# Nanobody replacements against a phage regulatory protein

The target is a phage regulatory protein from Zoogloeaceae, possibly a single domain of it: MVSATLTAARAAQHAQLIRQIHTAKRDLGLDDDTYRLTLARFAAGKTSSKDCSAAELHAVVEHFHDSGWPRAGGARQKPLSPRQKKMWALWQTLADQGKVRNRRMAGLLGWIAGQTDNQVQRLEWLTPAQEHTLIESLKQWEAR

The starting nanobody, numbered sequentially along its chain, is: EVQLVESGGGLVQAGGSLRLSCVASGINSNIPYMAWYRQPPGNERDWVATILRSTIYYADSVKGRFTVSRDNAKNTLYLQMNSLEPEDTATYYCWDILKRIWGQGTLVTVSS

All structures and binding effects here are model predictions, and experiments might show something different.

## Mutant 1: alanine in place of Leu52

The binder's Leu52, in CDR2, rests against the target's Ala40, Arg41 and Asp96. What verdict would you give alanine here?

Result: Strongly unfavourable; predicted binding drops sharply. The mutant has no reliable docked position, probably because a methyl group cannot fill the space leucine occupies between these helical residues.

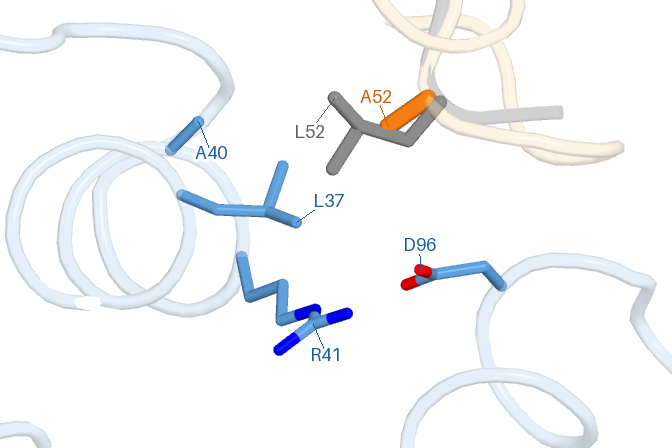
Alanine in place of Leu52, overlaid on the parent's pose, with the old side chain gray, the new one orange and target Leu37, Ala40, Arg41 and Asp96 blue. The close-ups each come from a single predicted structure, whose polar contacts are dashed; a bond that most other predictions lack is treated as absent in the text.

## Mutant 2: aspartate in place of Ile97

Ile97, in CDR3, touches the target's loop residue Thr47. Does aspartate make a better or a worse binder?

Result: A much worse binder, by prediction, with no convincing complex. Partly burying a charge where a hydrophobic side chain sat is likely to be costly.

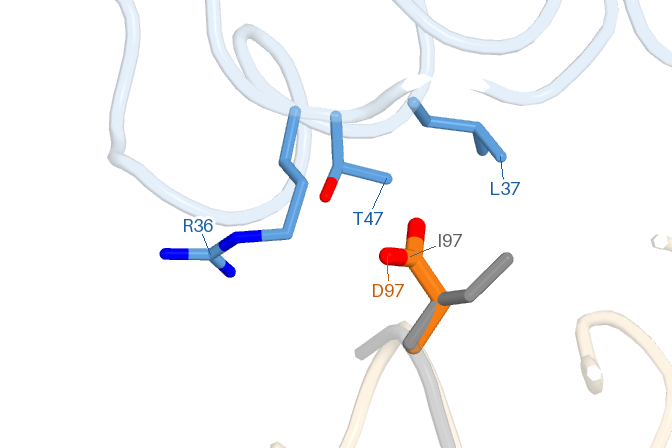
Aspartate in place of Ile97, overlaid on the parent's pose near target Arg36, Leu37 and Thr47.

## Mutant 3: glutamine in place of Tyr33

Tyr33, in CDR1, contacts the target's Leu37 and Asp96 and hydrogen-bonds to the latter. Would glutamine make binding worse or better?

Result: Far worse in the model, which cannot place the binder with confidence. Glutamine can donate a hydrogen bond, but presumably lacks the ring's reach and packing surface.

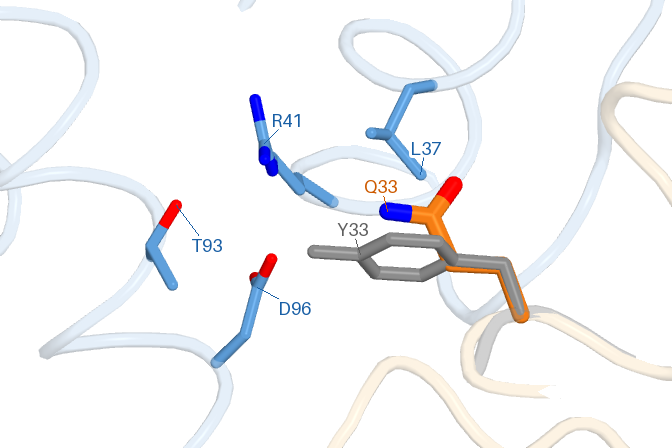
Glutamine in place of Tyr33, overlaid on the parent's pose near target Leu37, Arg41, Thr93 and Asp96.

## Mutant 4: tryptophan in place of Leu52, serine in place of Thr55

Leu52 nestles against the target's Ala40, Arg41 and Asp96, while Thr55 hydrogen-bonds to the Asp96 backbone. Could this pair give a tighter hold?

Result: No, the predicted hold is far looser and the pose uncertain. Tryptophan may be too bulky, though serine's share of the loss cannot be separated.

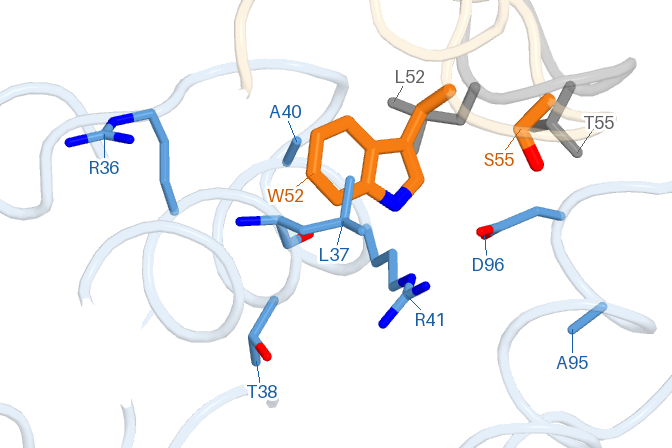
Tryptophan in place of Leu52 and serine in place of Thr55, overlaid on the parent's pose near target Ala40, Arg41, Ala95 and Asp96.

## Mutant 5: phenylalanine in place of Tyr33

Tyr33 both leans on the target's Leu37 and hydrogen-bonds to Asp96. How would you judge phenylalanine, which keeps the ring without the hydroxyl?

Result: Very unfavourable; computed binding falls steeply and no dependable pose emerges. Together with the glutamine mutant, this suggests the site needs both the ring and its bond to Asp96.

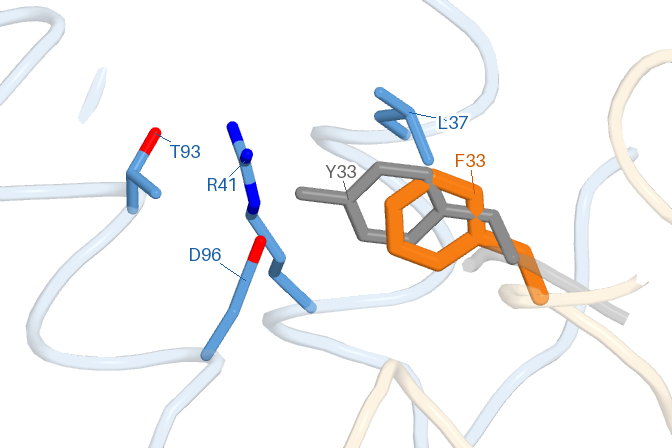
Phenylalanine in place of Tyr33, with target Leu37, Arg41, Thr93 and Asp96.

## Mutant 6: alanine in place of Arg100

Arg100, in CDR3, forms a salt bridge with the target's Asp32 but also lies against the positively charged Arg36. Is the binder better or worse with alanine?

Result: A better binder is predicted, and it becomes the parent sequence. Ala100 only grazes Arg36, while the binder's Trp95 gains contact with Arg36 and Thr47. Relief from charge repulsion may outweigh the lost salt bridge.

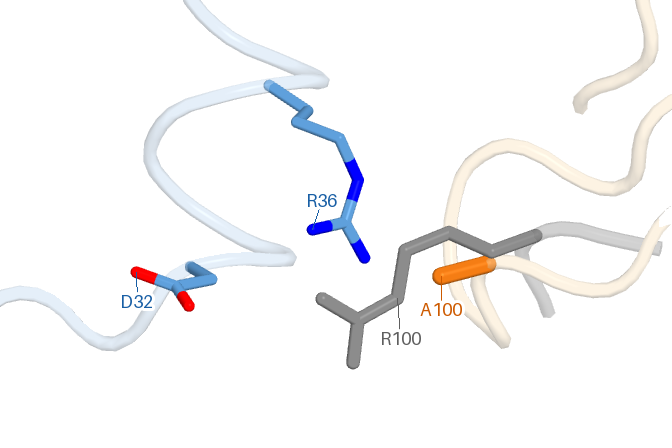
Alanine in place of Arg100, with target Asp32 and Arg36.

## Mutant 7: lysine in place of Arg53

In the new parent sequence, CDR2's Arg53 touches the target's Thr93, Asp96 and Gln97 and pairs with Glu142. Would lysine leave binding worse or better?

Result: Better, according to the model, so Lys53 joins the parent sequence. It stays against Thr93 and Asp96 but gives up Gln97 and the Glu142 salt bridge. These contacts do not explain the gain.

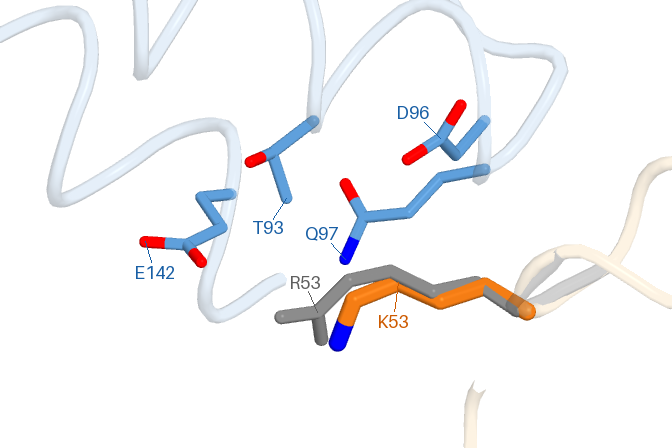
Lysine in place of Arg53, with target Thr93, Asp96, Gln97 and Glu142.

## Mutant 8: arginine in place of Thr50, leucine in place of Tyr57

In CDR2, Thr50 hydrogen-bonds to the backbone of the target's Gly45, and Tyr57 covers Ala44 and Gly45. Could these replacements tighten the grip?

Result: No, the expected grip is much weaker, without a trustworthy pose. Arginine could crowd this target loop, and leucine lacks a flat face to lay against it; either or both may be responsible.

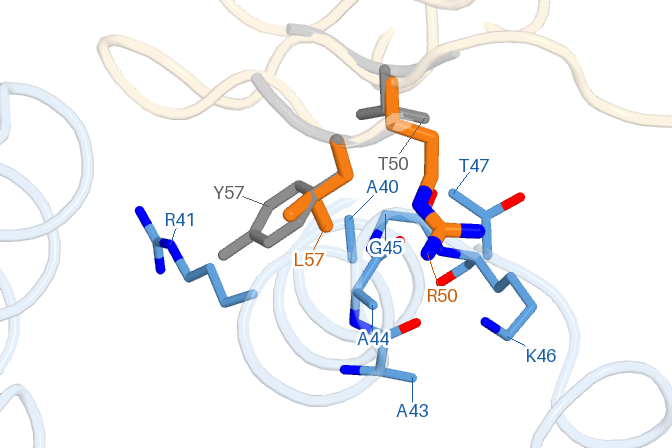
Arginine in place of Thr50 and leucine in place of Tyr57, overlaid on the parent's pose near target Ala44, Gly45, Lys46 and Thr47.

## Mutant 9: glycine in place of Thr50, tyrosine in place of Leu52

Thr50 bonds to the target's Gly45, and Leu52 meets Ala40, Arg41 and Asp96. What is your verdict on shrinking one and enlarging the other?

Result: Highly unfavourable; modelled binding goes far down and the placement is unclear. Glycine has no hydroxyl to offer and tyrosine may not fit, but neither is tested alone.

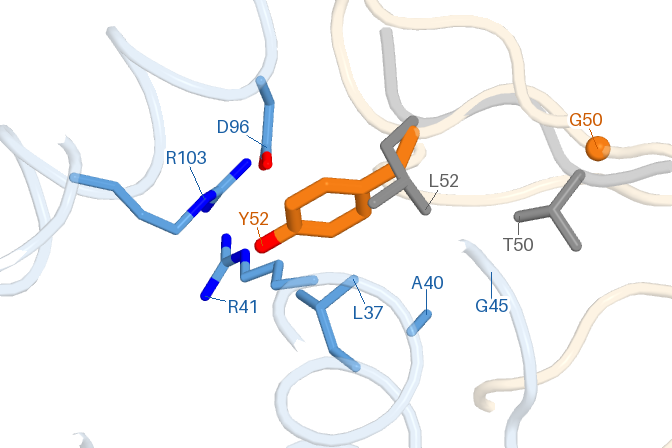
Glycine in place of Thr50 and tyrosine in place of Leu52, overlaid on the parent's pose near target Ala40, Arg41, Gly45 and Asp96.

## Mutant 10: arginine in place of Tyr33

Tyr33 spans the target's Leu37 and negatively charged Asp96. Does arginine yield a better binder or a worse one?

Result: A far worse one, as computed, with no settled pose. Arginine could in principle pair with aspartate, but this site seems to require tyrosine's rigid ring and precisely placed hydroxyl.

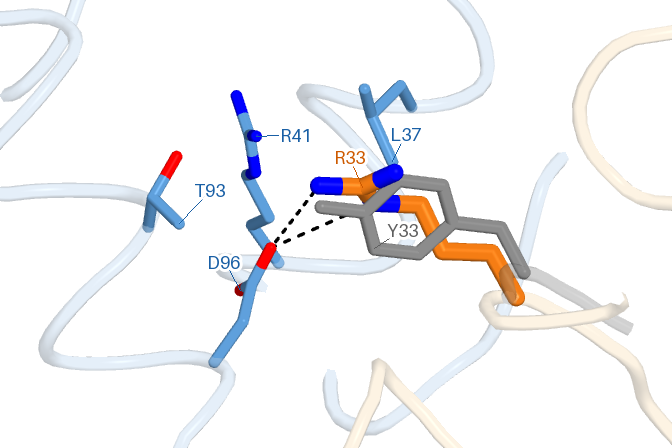
Arginine in place of Tyr33, with target Leu37, Arg41, Thr93 and Asp96.

## Mutant 11: lysine in place of Leu98, arginine in place of Lys99

In CDR3, Leu98 touches the target's Asp33 and Leu37 and makes a backbone hydrogen bond to Arg36, which Lys99 just brushes. Would this pair make binding worse or better?

Result: Predicted binding is better, and both enter the parent sequence. Lys98 keeps Asp33 and the hydrogen bond but leaves Leu37, Arg99 remains peripheral, and the binder's Trp95 loses Arg36 and Thr47. A positive charge beside Asp33 may help, although neither replacement can be credited alone.

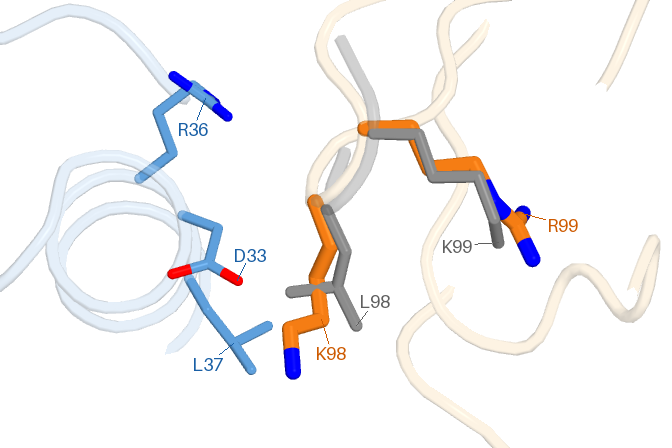
Lysine in place of Leu98 and arginine in place of Lys99, with target Asp33, Arg36 and Leu37.

## Mutant 12: arginine in place of Leu52

Leu52 still sits among the target's Ala40, Arg41 and Asp96. Could arginine hold on more tightly?

Result: No, the modelled hold is much looser, and no credible complex forms. Arginine may clash with or repel Arg41. Taken together, the mutants here suggest a snug, leucine-sized hydrophobic space.

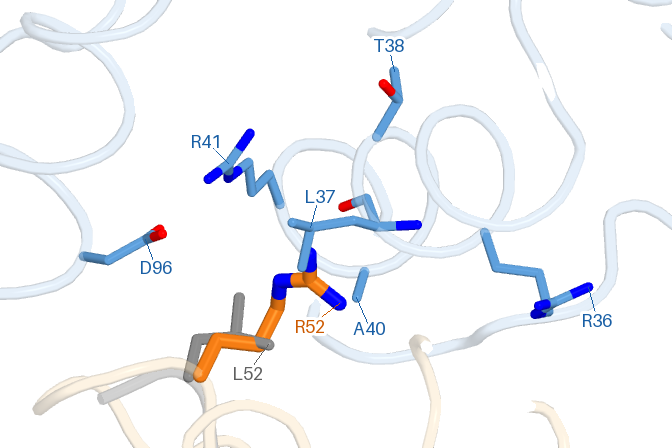
Arginine in place of Leu52, overlaid on the parent's pose near target Leu37, Ala40, Arg41 and Asp96.

## Mutant 13: tryptophan in place of Ile97

Ile97 now lies against the target's Arg36 and Thr47, with a backbone hydrogen bond to Arg36. How would you rate tryptophan?

Result: Strongly unfavourable; expected binding plunges and the binder's position is in doubt. Hydrophobicity alone seems insufficient, and the large ring probably overfills the site.

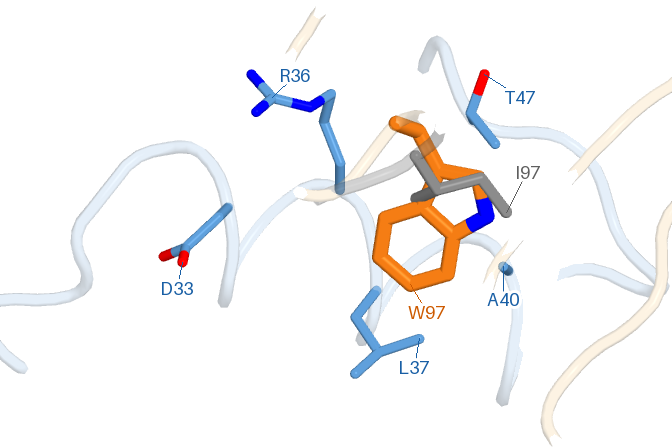
Tryptophan in place of Ile97, overlaid on the parent's pose near target Arg36, Leu37, Ala40 and Thr47.

## Mutant 14: alanine in place of Ile97, leucine in place of Lys98

Both residues make backbone hydrogen bonds to the target's Arg36; Ile97 also meets Thr47, and Lys98 meets Asp33. Is this a better or a worse binder?

Result: A much worse binder in the prediction, lacking a reliable pose. Earlier parents tolerate Leu98, so lost packing at position 97 is the likelier cause, though it is not isolated.

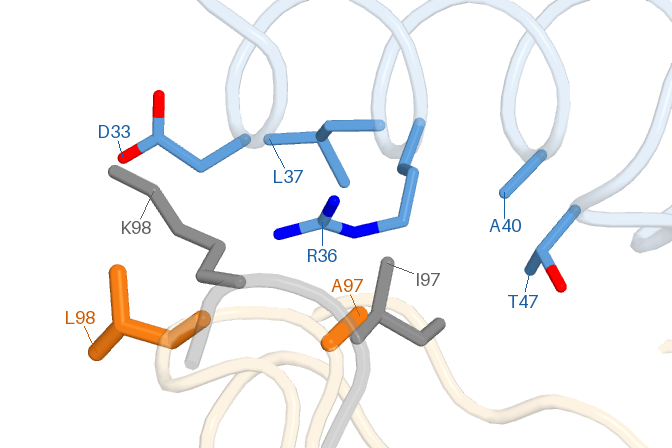
Alanine in place of Ile97 and leucine in place of Lys98, overlaid on the parent's pose near target Asp33, Arg36, Leu37 and Thr47.

## Mutant 15: lysine in place of Thr55

Thr55 hydrogen-bonds to the backbone of the target's Ala95 and Asp96. Would lysine make binding worse or better?

Result: Far worse, by prediction. Lys55 touches Asp96 without those bonds. The binder's Ser54 trades its packing on Gln97 for bonds to the Asp96 and Gln97 backbone, and Trp47 loses its bond to Gly45. Threonine's short, hydroxyl-bearing side chain probably keeps CDR2 seated.

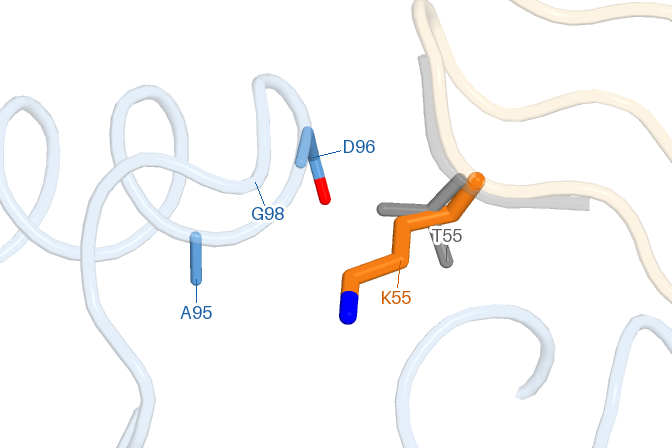
Lysine in place of Thr55, with target Ala95, Asp96 and Gly98.

## What this target wants

The best design is mutant 11, carrying Lys53, Lys98, Arg99 and Ala100: EVQLVESGGGLVQAGGSLRLSCVASGINSNIPYMAWYRQPPGNERDWVATILKSTIYYADSVKGRFTVSRDNAKNTLYLQMNSLEPEDTATYYCWDIKRAIWGQGTLVTVSS

Its interface is modelled with confidence, and it is predicted to bind far better than the starting nanobody.

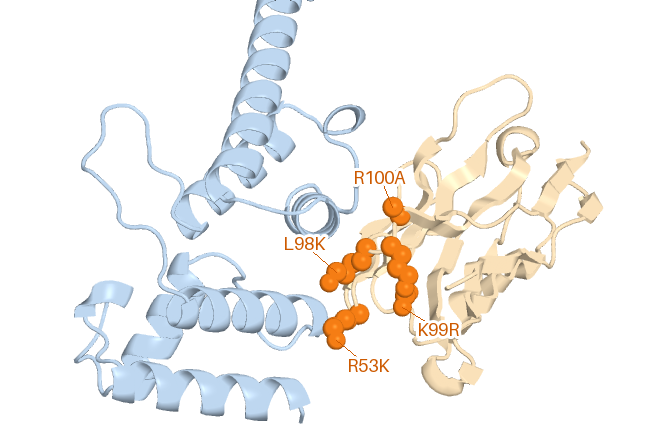
The final complex, with the target pale blue, the binder pale orange and side chains that differ from the start as orange spheres.

The predictions favor keeping a closely fitted core. Tyr33 supplies a ring for the target's Leu37 and a hydroxyl for Asp96. Leu52 and Ile97 provide medium-sized hydrophobic side chains, the first against Ala40 and Arg41, the second against Arg36 and Thr47. Thr55 offers a small polar group to the backbone around Asp96. Small, polar Thr50 and aromatic Tyr57 meet the target's Gly45 loop, though both are tested only in pairs.

The predicted gains come from lysine at 53, the Lys98 and Arg99 pair near the target's Asp33 and Arg36, and a small neutral residue at 100. The models argue against shrinking, enlarging or charging the core side chains, removing Tyr33's hydroxyl, or pressing a positive charge against the target's Arg36.